Target, a thioredoxin-like fold domain-containing protein from Bacteroides: MVEQNISSLLNQDVDRLKGMQILSLDSVVGETEKCVIVYIFNYYDCETCIDKGFEIVNLIDNSKKREYVKVIVSMFHEVTSTQKRNSYRGFIYKDKNDLIRKELRYIPTPVMIIVDNNCRIRDACIFEISQDKKQLDDFIKKCLSIDD

Starting design, a 94-residue minibinder: GFVRLMLRLFYLARQLMREVDTDQQEAAGKLYNLVRDHLKARLAAGRYDDDEPATDADRAVVDRAANRIKRNAKLLEKHADLLDRALAVIDEIQ

Modelled complex:
Amino acid sequence: MVEQNISSLLNQDVDRLKGMQILSLDSVVGETEKCVIVYIFNYYDCETCIDKGFEIVNLIDNSKKREYVKVIVSMFHEVTSTQKRNSYRGFIYKDKNDLIRKELRYIPTPVMIIVDNNCRIRDACIFEISQDKKQLDDFIKKCLSIDD
Amino acid sequence: GFVRLMLRLFYLARQLMREVDTDQQEAAGKLYNLVRDHLKARLAAGRYDDDEPATDADRAVVDRAANRIKRNAKLLEKHADLLDRALAVIDEIQ
């Protein structure tokens, strides 16, 4: 049996992000005293994984916390069909200069991060074909309670 | 076995994603996602036994990975060592 597997490496990637300051997010986060939830994906990511992330985005967006969720697509790709399919009505920011990806020193996408007002990552969740349900549910609870 | 070799291919593709620049990101990302997604699907189905022989679906994914590496060899030439190591793993699978 191989000592290390994909899930172990993805957990290491998530743990690496915690505490990192991502200055390229400043224009997306804006001025707030509360955490912001940032959903980052590439247009070529697994469609089911992208849609799962939008399900959580829409859950937050439909709550009283809609100003605290931001969606970013990597580069300047147009994702109109993806946005329409997921009924997301907000703005999708573009990382057109690839700065967010480079500062993250790459992380698998789609990824959702909780970022404080200093652009520091407090927690993250990578969306994948097989998902630990408890880990995902715990992350969703954090997202829904970020102003508490 | 197949799972162990696919994990090595995954490690190489992950390393490539960490090293590529902006103009290479899409090519590297598509390779990485192909390998990651297939392995995650196998793990979700409980198929992580290294002694299990590669299926036709497994070989198709490996062929697609090889084709992506070869098609993008010029674009990724600064990372030829990683690509060569990935092709060597693919050859060992086959």
């Amino acid at each position: 049996m191989v000592e290390q597997n994909i899930s172990s490496l993805l957990n290491q990637d998530v743990d690496r992000l915690k505490g990192m300051q991502i200055l390229s997010l400043d224009s997306v986060v804006g001025e707030t005293e509360k955490c912001v939830i940032v959903y980052i994906f590439n247009y070529y990511d697994c469609e089911t994984c992208i849609d799962k992330g939008f399900e959580i985005v829409n859950l937050i967006d439909n709550s009283k916390k809609r100003e605290y969720v931001k969606v970013i697509v990597s580069m300047f790709h147009e994702v109109t069909s993806t946005q329409k399919r997921n009924s997301y009505r907000g703005f999708i920011y573009k990382d057109k200069n690839d700065l967010i990806r480079k500062e993250l020193r790459y992380i698998p996408t789609p990824v959702m991060i909780i970022v404080d007002n200093n652009c520091r990552i407090r927690d993250a969740c990578i969306f994948e074909i097989s998902q630990d349900k408890k880990q995902l549910d715990d992350f969703i609870k954090k997202c829904l309670s970020i102003d508490d | 076995g197949f799972v162990r070799l696919m994990l090595r291919l995954f490690y190489l593709a992950r390393q490539l994603m960490r090293e590529v620049d902006t103009d290479q990101q899409e090519a590297a990302g598509k390779l990485y996602n192909l390998v990651r997604d297939h392995l995650k699907a196998r793990l979700a189905a409980g198929r992580y036994d290294d002694d299990e022989p590669a299926t036709d679906a497994d070989r198709a994914v490996v062929d697609r990975a090889a084709n992506r590496i070869k098609r993008n060899a010029k674009l990724l030439e600064k990372h030829a060592d990683l690509l060569d190591r990935a092709l060597a793993v693919i050859d060992e699978i086959q």

The site included the target's N-terminal helix (I6, L9, L10, D13, R16), its N42–C46 loop, the stretch from D98 to T109, and its F127–S130 loop. Binder helix 1 lay against the N-terminal helix and target Y106, while helix 2 ran from target D98 past Y43 and Y44 to E128. Both the structures and the effect of each replacement were computed rather than measured. Each mutant was made from, and compared with, the best design so far, termed the template.

## Mutant 1: Q25→F

Predicted binding after Q25→F was greatly reduced. In the template, this helix 2 glutamine hydrogen-bonded to target Y44 and lay against R101. The mutant could not be placed reliably, suggesting that a bulky ring without hydrogen-bonding groups suited this polar niche poorly.

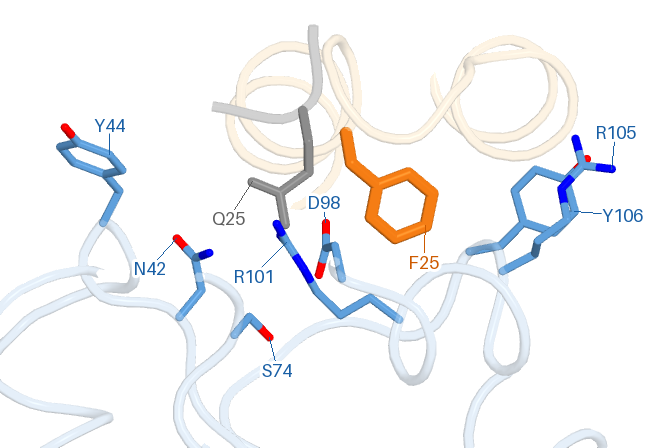
Q25→F near target Y44 and R101, with the old side chain gray, the new one orange and target residues blue. Here and below, any dashes link polar atoms that lie close in one sampled model; a bond that most other predictions lack is treated as absent in the text.

## Mutant 2: N33→F

The affinity of the N33→F mutant was estimated to be far lower than the template's. Binder N33, on helix 2, had touched target Y44 and hydrogen-bonded to D45. No dependable complex emerged, perhaps because phenylalanine crowded the loop and denied the carboxylate a partner.

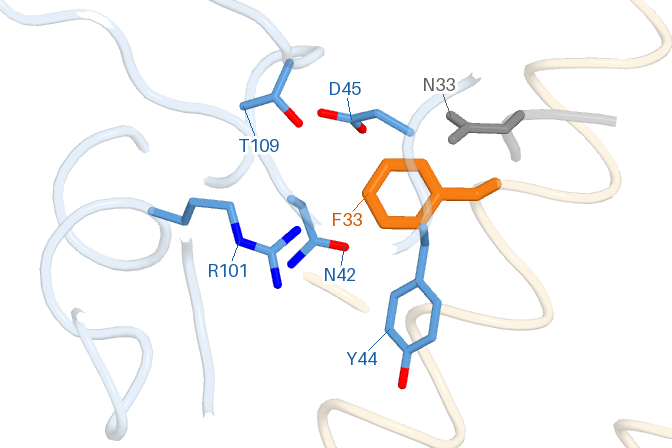
N33→F beside target Y44 and D45.

## Mutant 3: E26→M

Binding was modelled for E26→M, which weakened it. Methionine preserved this helix 2 position's contact with target Y43 and Y44 but lost the hydrogen bond to Y43. The bond from binder N33 to target D45 also disappeared. Nonpolar contact alone appeared insufficient at this loop.

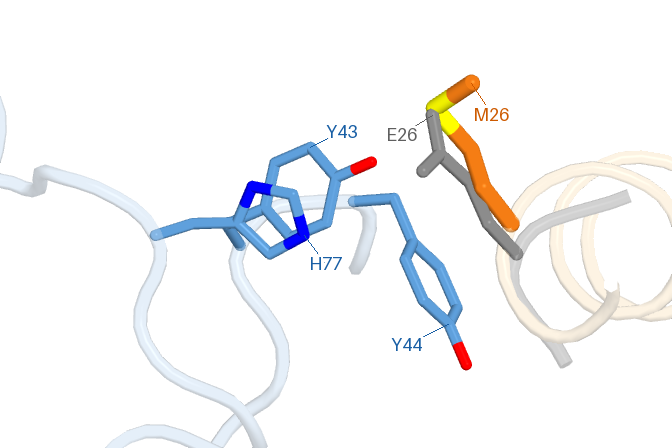
E26→M with target Y43, Y44 and H77.

## Mutant 4: L39→I

The predicted interface for L39→I was about as good as that of the template, which was retained. This helix 2 side chain moved from target I6 to L10, apparently trading one hydrophobic contact for a comparable one.

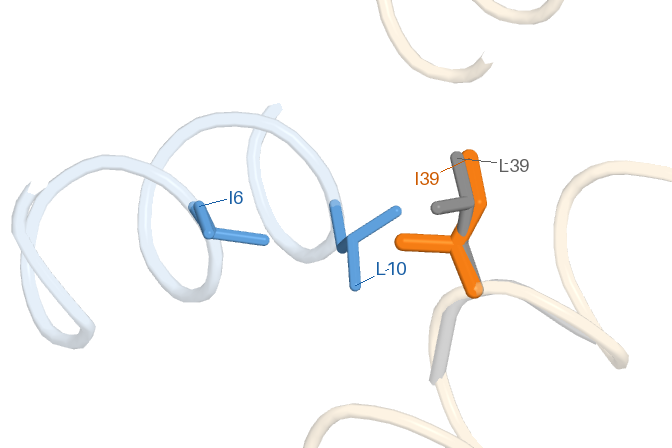
L39→I near target I6 and L10, with the old binder laid onto the new pose.

## Mutant 5: L7→I

The L7→I mutant was dropped, as it was predicted to bind worse. On helix 1, leucine had rested against target V2 and I6, whereas isoleucine only grazed I6. Branching nearer the backbone probably spoiled that fit, and new hydrogen bonds elsewhere, to target Q12 and D13, did not compensate.

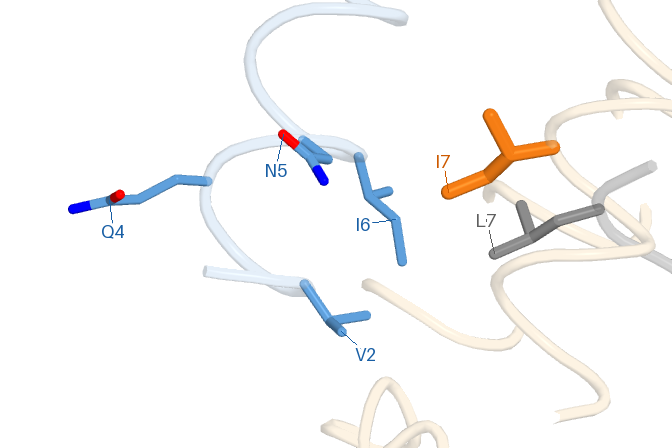
L7→I with target V2, Q4, N5 and I6.

## Mutant 6: Y32→L/K40→Y

Predicted binding after Y32→L/K40→Y improved, and this mutant became the template. Both replacements lay on helix 2. Binder L32 kept contact with target Y106 but not P108, while Y40 gave up a salt bridge to target E128 and lay against I6, L10 and E128. Further along, binder L43 and A44 reached target S130. The helix may have seated better, but this comparison alone could not credit either replacement.

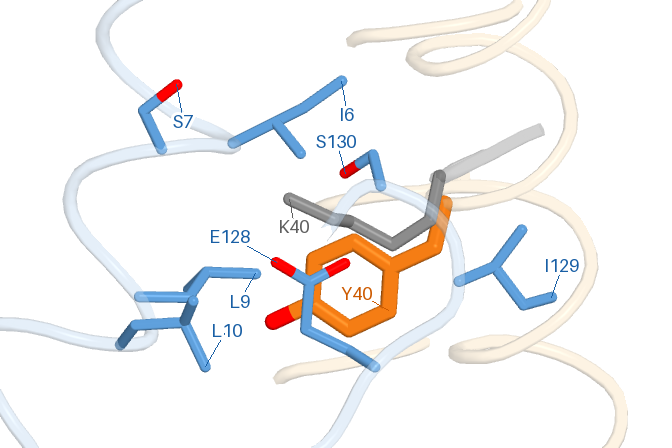
K40→Y among target I6, L10, E128 and S130.

## Mutant 7: V3→L/E26→S/D37→W/L39→I

The affinity of V3→L/E26→S/D37→W/L39→I was estimated to be far below the template's, with no reliable binding mode. Binder V3 had contacted target V2, while D37 and L39 only brushed the target. Serine was possibly too short to keep the bond from position 26 to target Y43, and tryptophan too large beside target C46 and I129, but the effects were inseparable.

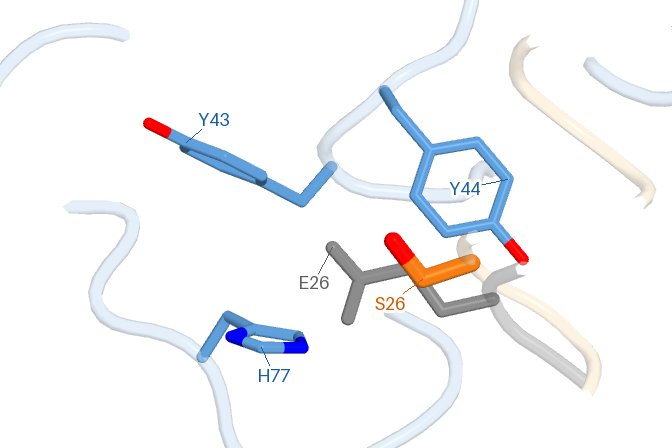
E26→S with target Y43, Y44 and H77.

## Mutant 8: F10→Y

Binding was computed for F10→Y, which hurt it. Either ring on helix 1 lay against target L9, so the direct contact did not explain the loss. Binder R14, however, now approached target R16, and repulsion between these positive charges may have contributed.

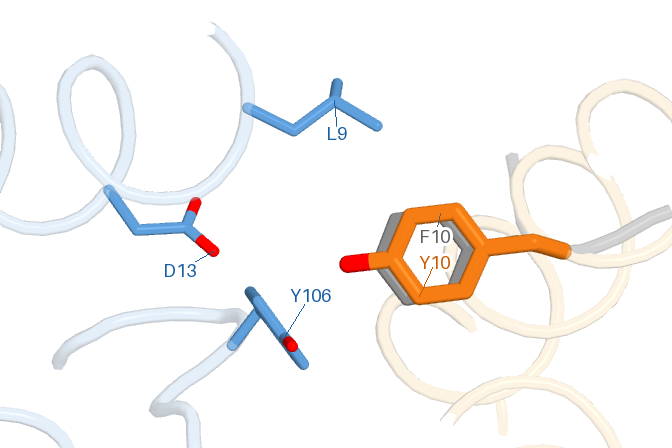
F10→Y near target L9, D13 and Y106.

## Mutant 9: Q25→F

The modelled interface for Q25→F, now made in the L32/Y40 template, was far worse than that template's. Phenylalanine lay against target R101 and K102 but forfeited the hydrogen bonds to N42 and Y44. Binder V20 and T22 also lost their bonds to target R101 and D98, respectively, suggesting that the glutamine supported a wider polar network.

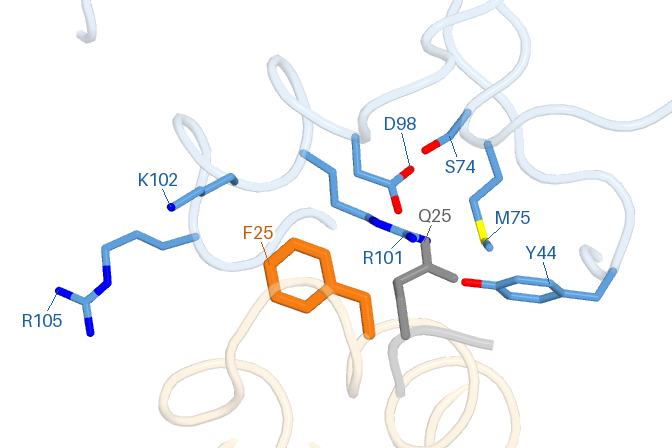
Q25→F among target Y44, D98, R101 and K102.

## Mutant 10: M17→E

The M17→E mutant was discarded, with much weaker binding predicted. Glutamate on helix 1 still touched target Y106, but the backbone hydrogen bond to R101 vanished, as did bonds from binder Q25 and K30 to target N42 and Y43. A carboxylate, costly to strip of water, was probably a poorer neighbour for the aromatic ring than methionine.

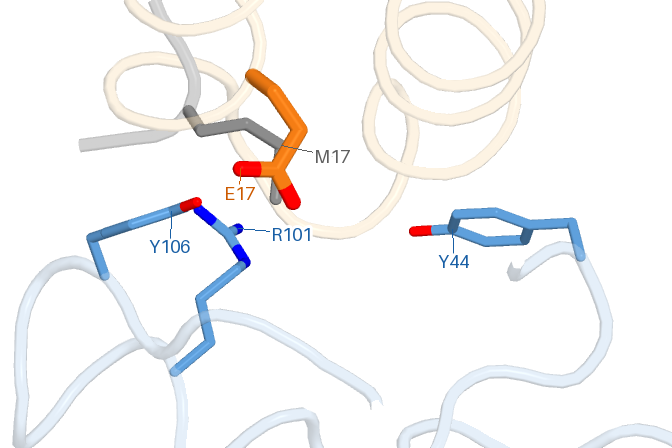
M17→E with target Y44, R101 and Y106.

## Mutant 11: Y40→K

Predicted binding after Y40→K improved, and the reversion was carried forward. Lysine contacted target I6, E128 and I129, leaving L10, and binder R4 gained a salt bridge to target E3. The new template differed from the start only by Y32→L, which isolated that replacement as beneficial, although its contacts did not show why.

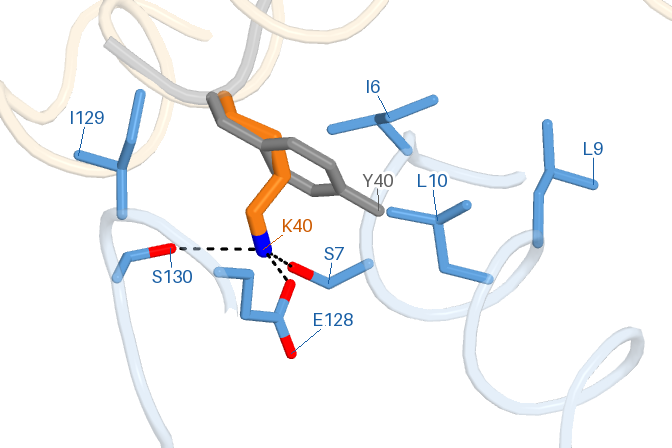
Y40→K among target I6, L10, E128 and I129.

## Mutant 12: F10→Y/R14→Q/K40→S/L43→E

The affinity of F10→Y/R14→Q/K40→S/L43→E was estimated to exceed the template's, and all four replacements were kept. On helix 2, S40 hydrogen-bonded to target E128 and the backbone of I129 and S130. Binder E43, replacing a leucine that scarcely reached the target, bonded to target S7 and the backbone of I6, near a helix start, where carboxylates are commonly favored.

On helix 1, Y10 stayed against target I6 and L9. Binder Q14 kept contact with target Y106, losing both the salt bridge to D13 and the charge conflict with R16. Removing that conflict may have made the previously unfavorable Y10 tolerable, but no replacement could be credited individually.

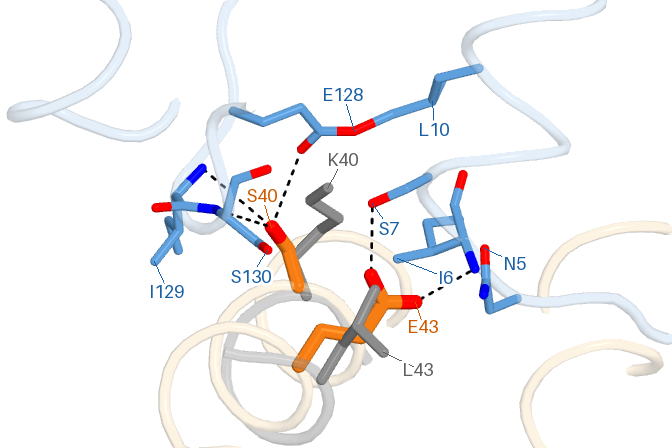
K40→S and L43→E with target I6, S7, E128, I129 and S130.

## Mutant 13: R18→A/E26→H/R36→L/E43→A

Binding was modelled for R18→A/E26→H/R36→L/E43→A, which severely impaired it and left no trustworthy complex. Binder R36 had formed a salt bridge with target E128 and bonded to the backbone of T109 and F127, which a leucine side chain could not do. The other replacements altered the partners of target Y106 (binder R18), Y43 and H77 (binder E26), and I6 and S7 (binder E43). The loss was plausibly cumulative.

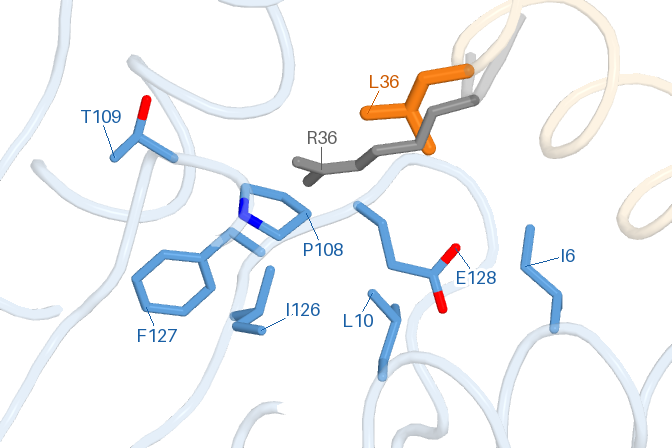
R36→L near target T109, F127 and E128.

## Mutant 14: Y11→Q/T22→N/R36→P/D37→M

The predicted interface for Y11→Q/T22→N/R36→P/D37→M was far poorer than the template's, and its geometry was uncertain. Binder Y11 had hydrogen-bonded to target Q4, and T22 to target D98 and K102, while D37 had touched target I129. Proline removed the arginine's bonding groups and may have distorted helix 2, although any of the four replacements could have contributed.

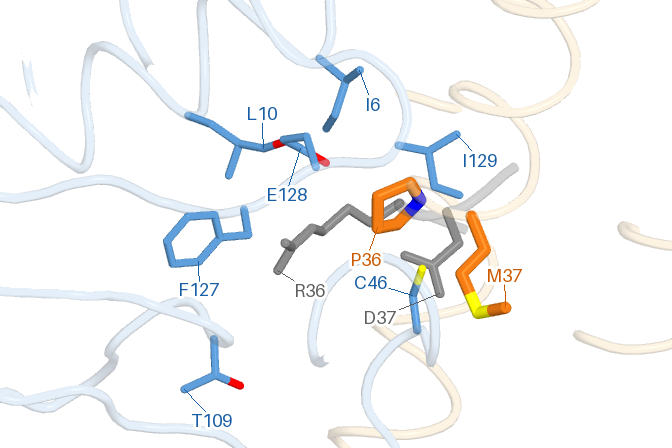
R36→P and D37→M near target T109, E128 and I129, with the mutant laid onto the template's pose.

## Mutant 15: L7→S/E43→H

The L7→S/E43→H mutant was rejected, being expected to bind far worse. Serine lost the leucine's contacts with target Q4 and N5 and merely skimmed L9. Histidine touched target N5 and S130 but lacked the glutamate's hydrogen bonds. The distant backbone bonds from binder M17 and V20 to target R101 also disappeared, suggesting that the disturbance spread across the interface.

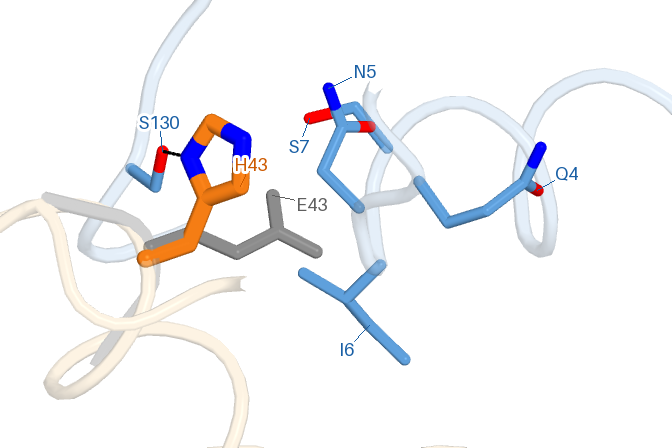
E43→H with target N5, I6, S7 and S130.

## The resulting design and the target's preferences

The best design overall was mutant 12: GFVRLMLRLYYLAQQLMREVDTDQQEAAGKLLNLVRDHLSAREAAGRYDDDEPATDADRAVVDRAANRIKRNAKLLEKHADLLDRALAVIDEIQ

It carried F10→Y/R14→Q/Y32→L/K40→S/L43→E and was predicted to bind far better than the start, through a confidently modelled interface.

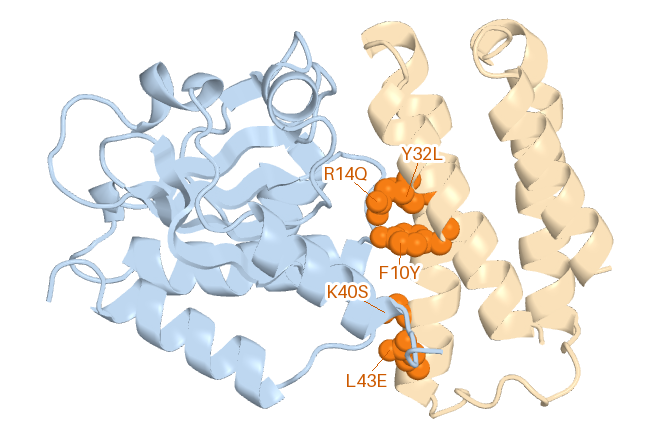
The final complex, with the target pale blue, the binder pale orange and side chains differing from the start as orange spheres.

The predictions favored a largely polar face on binder helix 2. The clearest evidence supported the amides Q25 and N33 and the carboxylate E26, all hydrogen-bonded to the target's N42–D45 segment. Binder T22, R36, S40 and E43 were tested only in combination, but their contacts suggested a small hydroxyl near target D98, a long cation and another small hydroxyl at the E128 loop, and an acid beside S7.

Nonpolar side chains were favored at binder L7, against the target's N-terminus, and at M17 and L32, against target Y106. Binder positions 10 and 11 presented aromatic rings to target L9, with tyrosine at 10 retained only in a combination that included neutral Q14. The predictions argued against phenylalanine at binder positions 25 or 33, methionine at 26, an acid at 17, isoleucine at 7, and combinations that stripped hydrogen-bonding side chains from helix 2.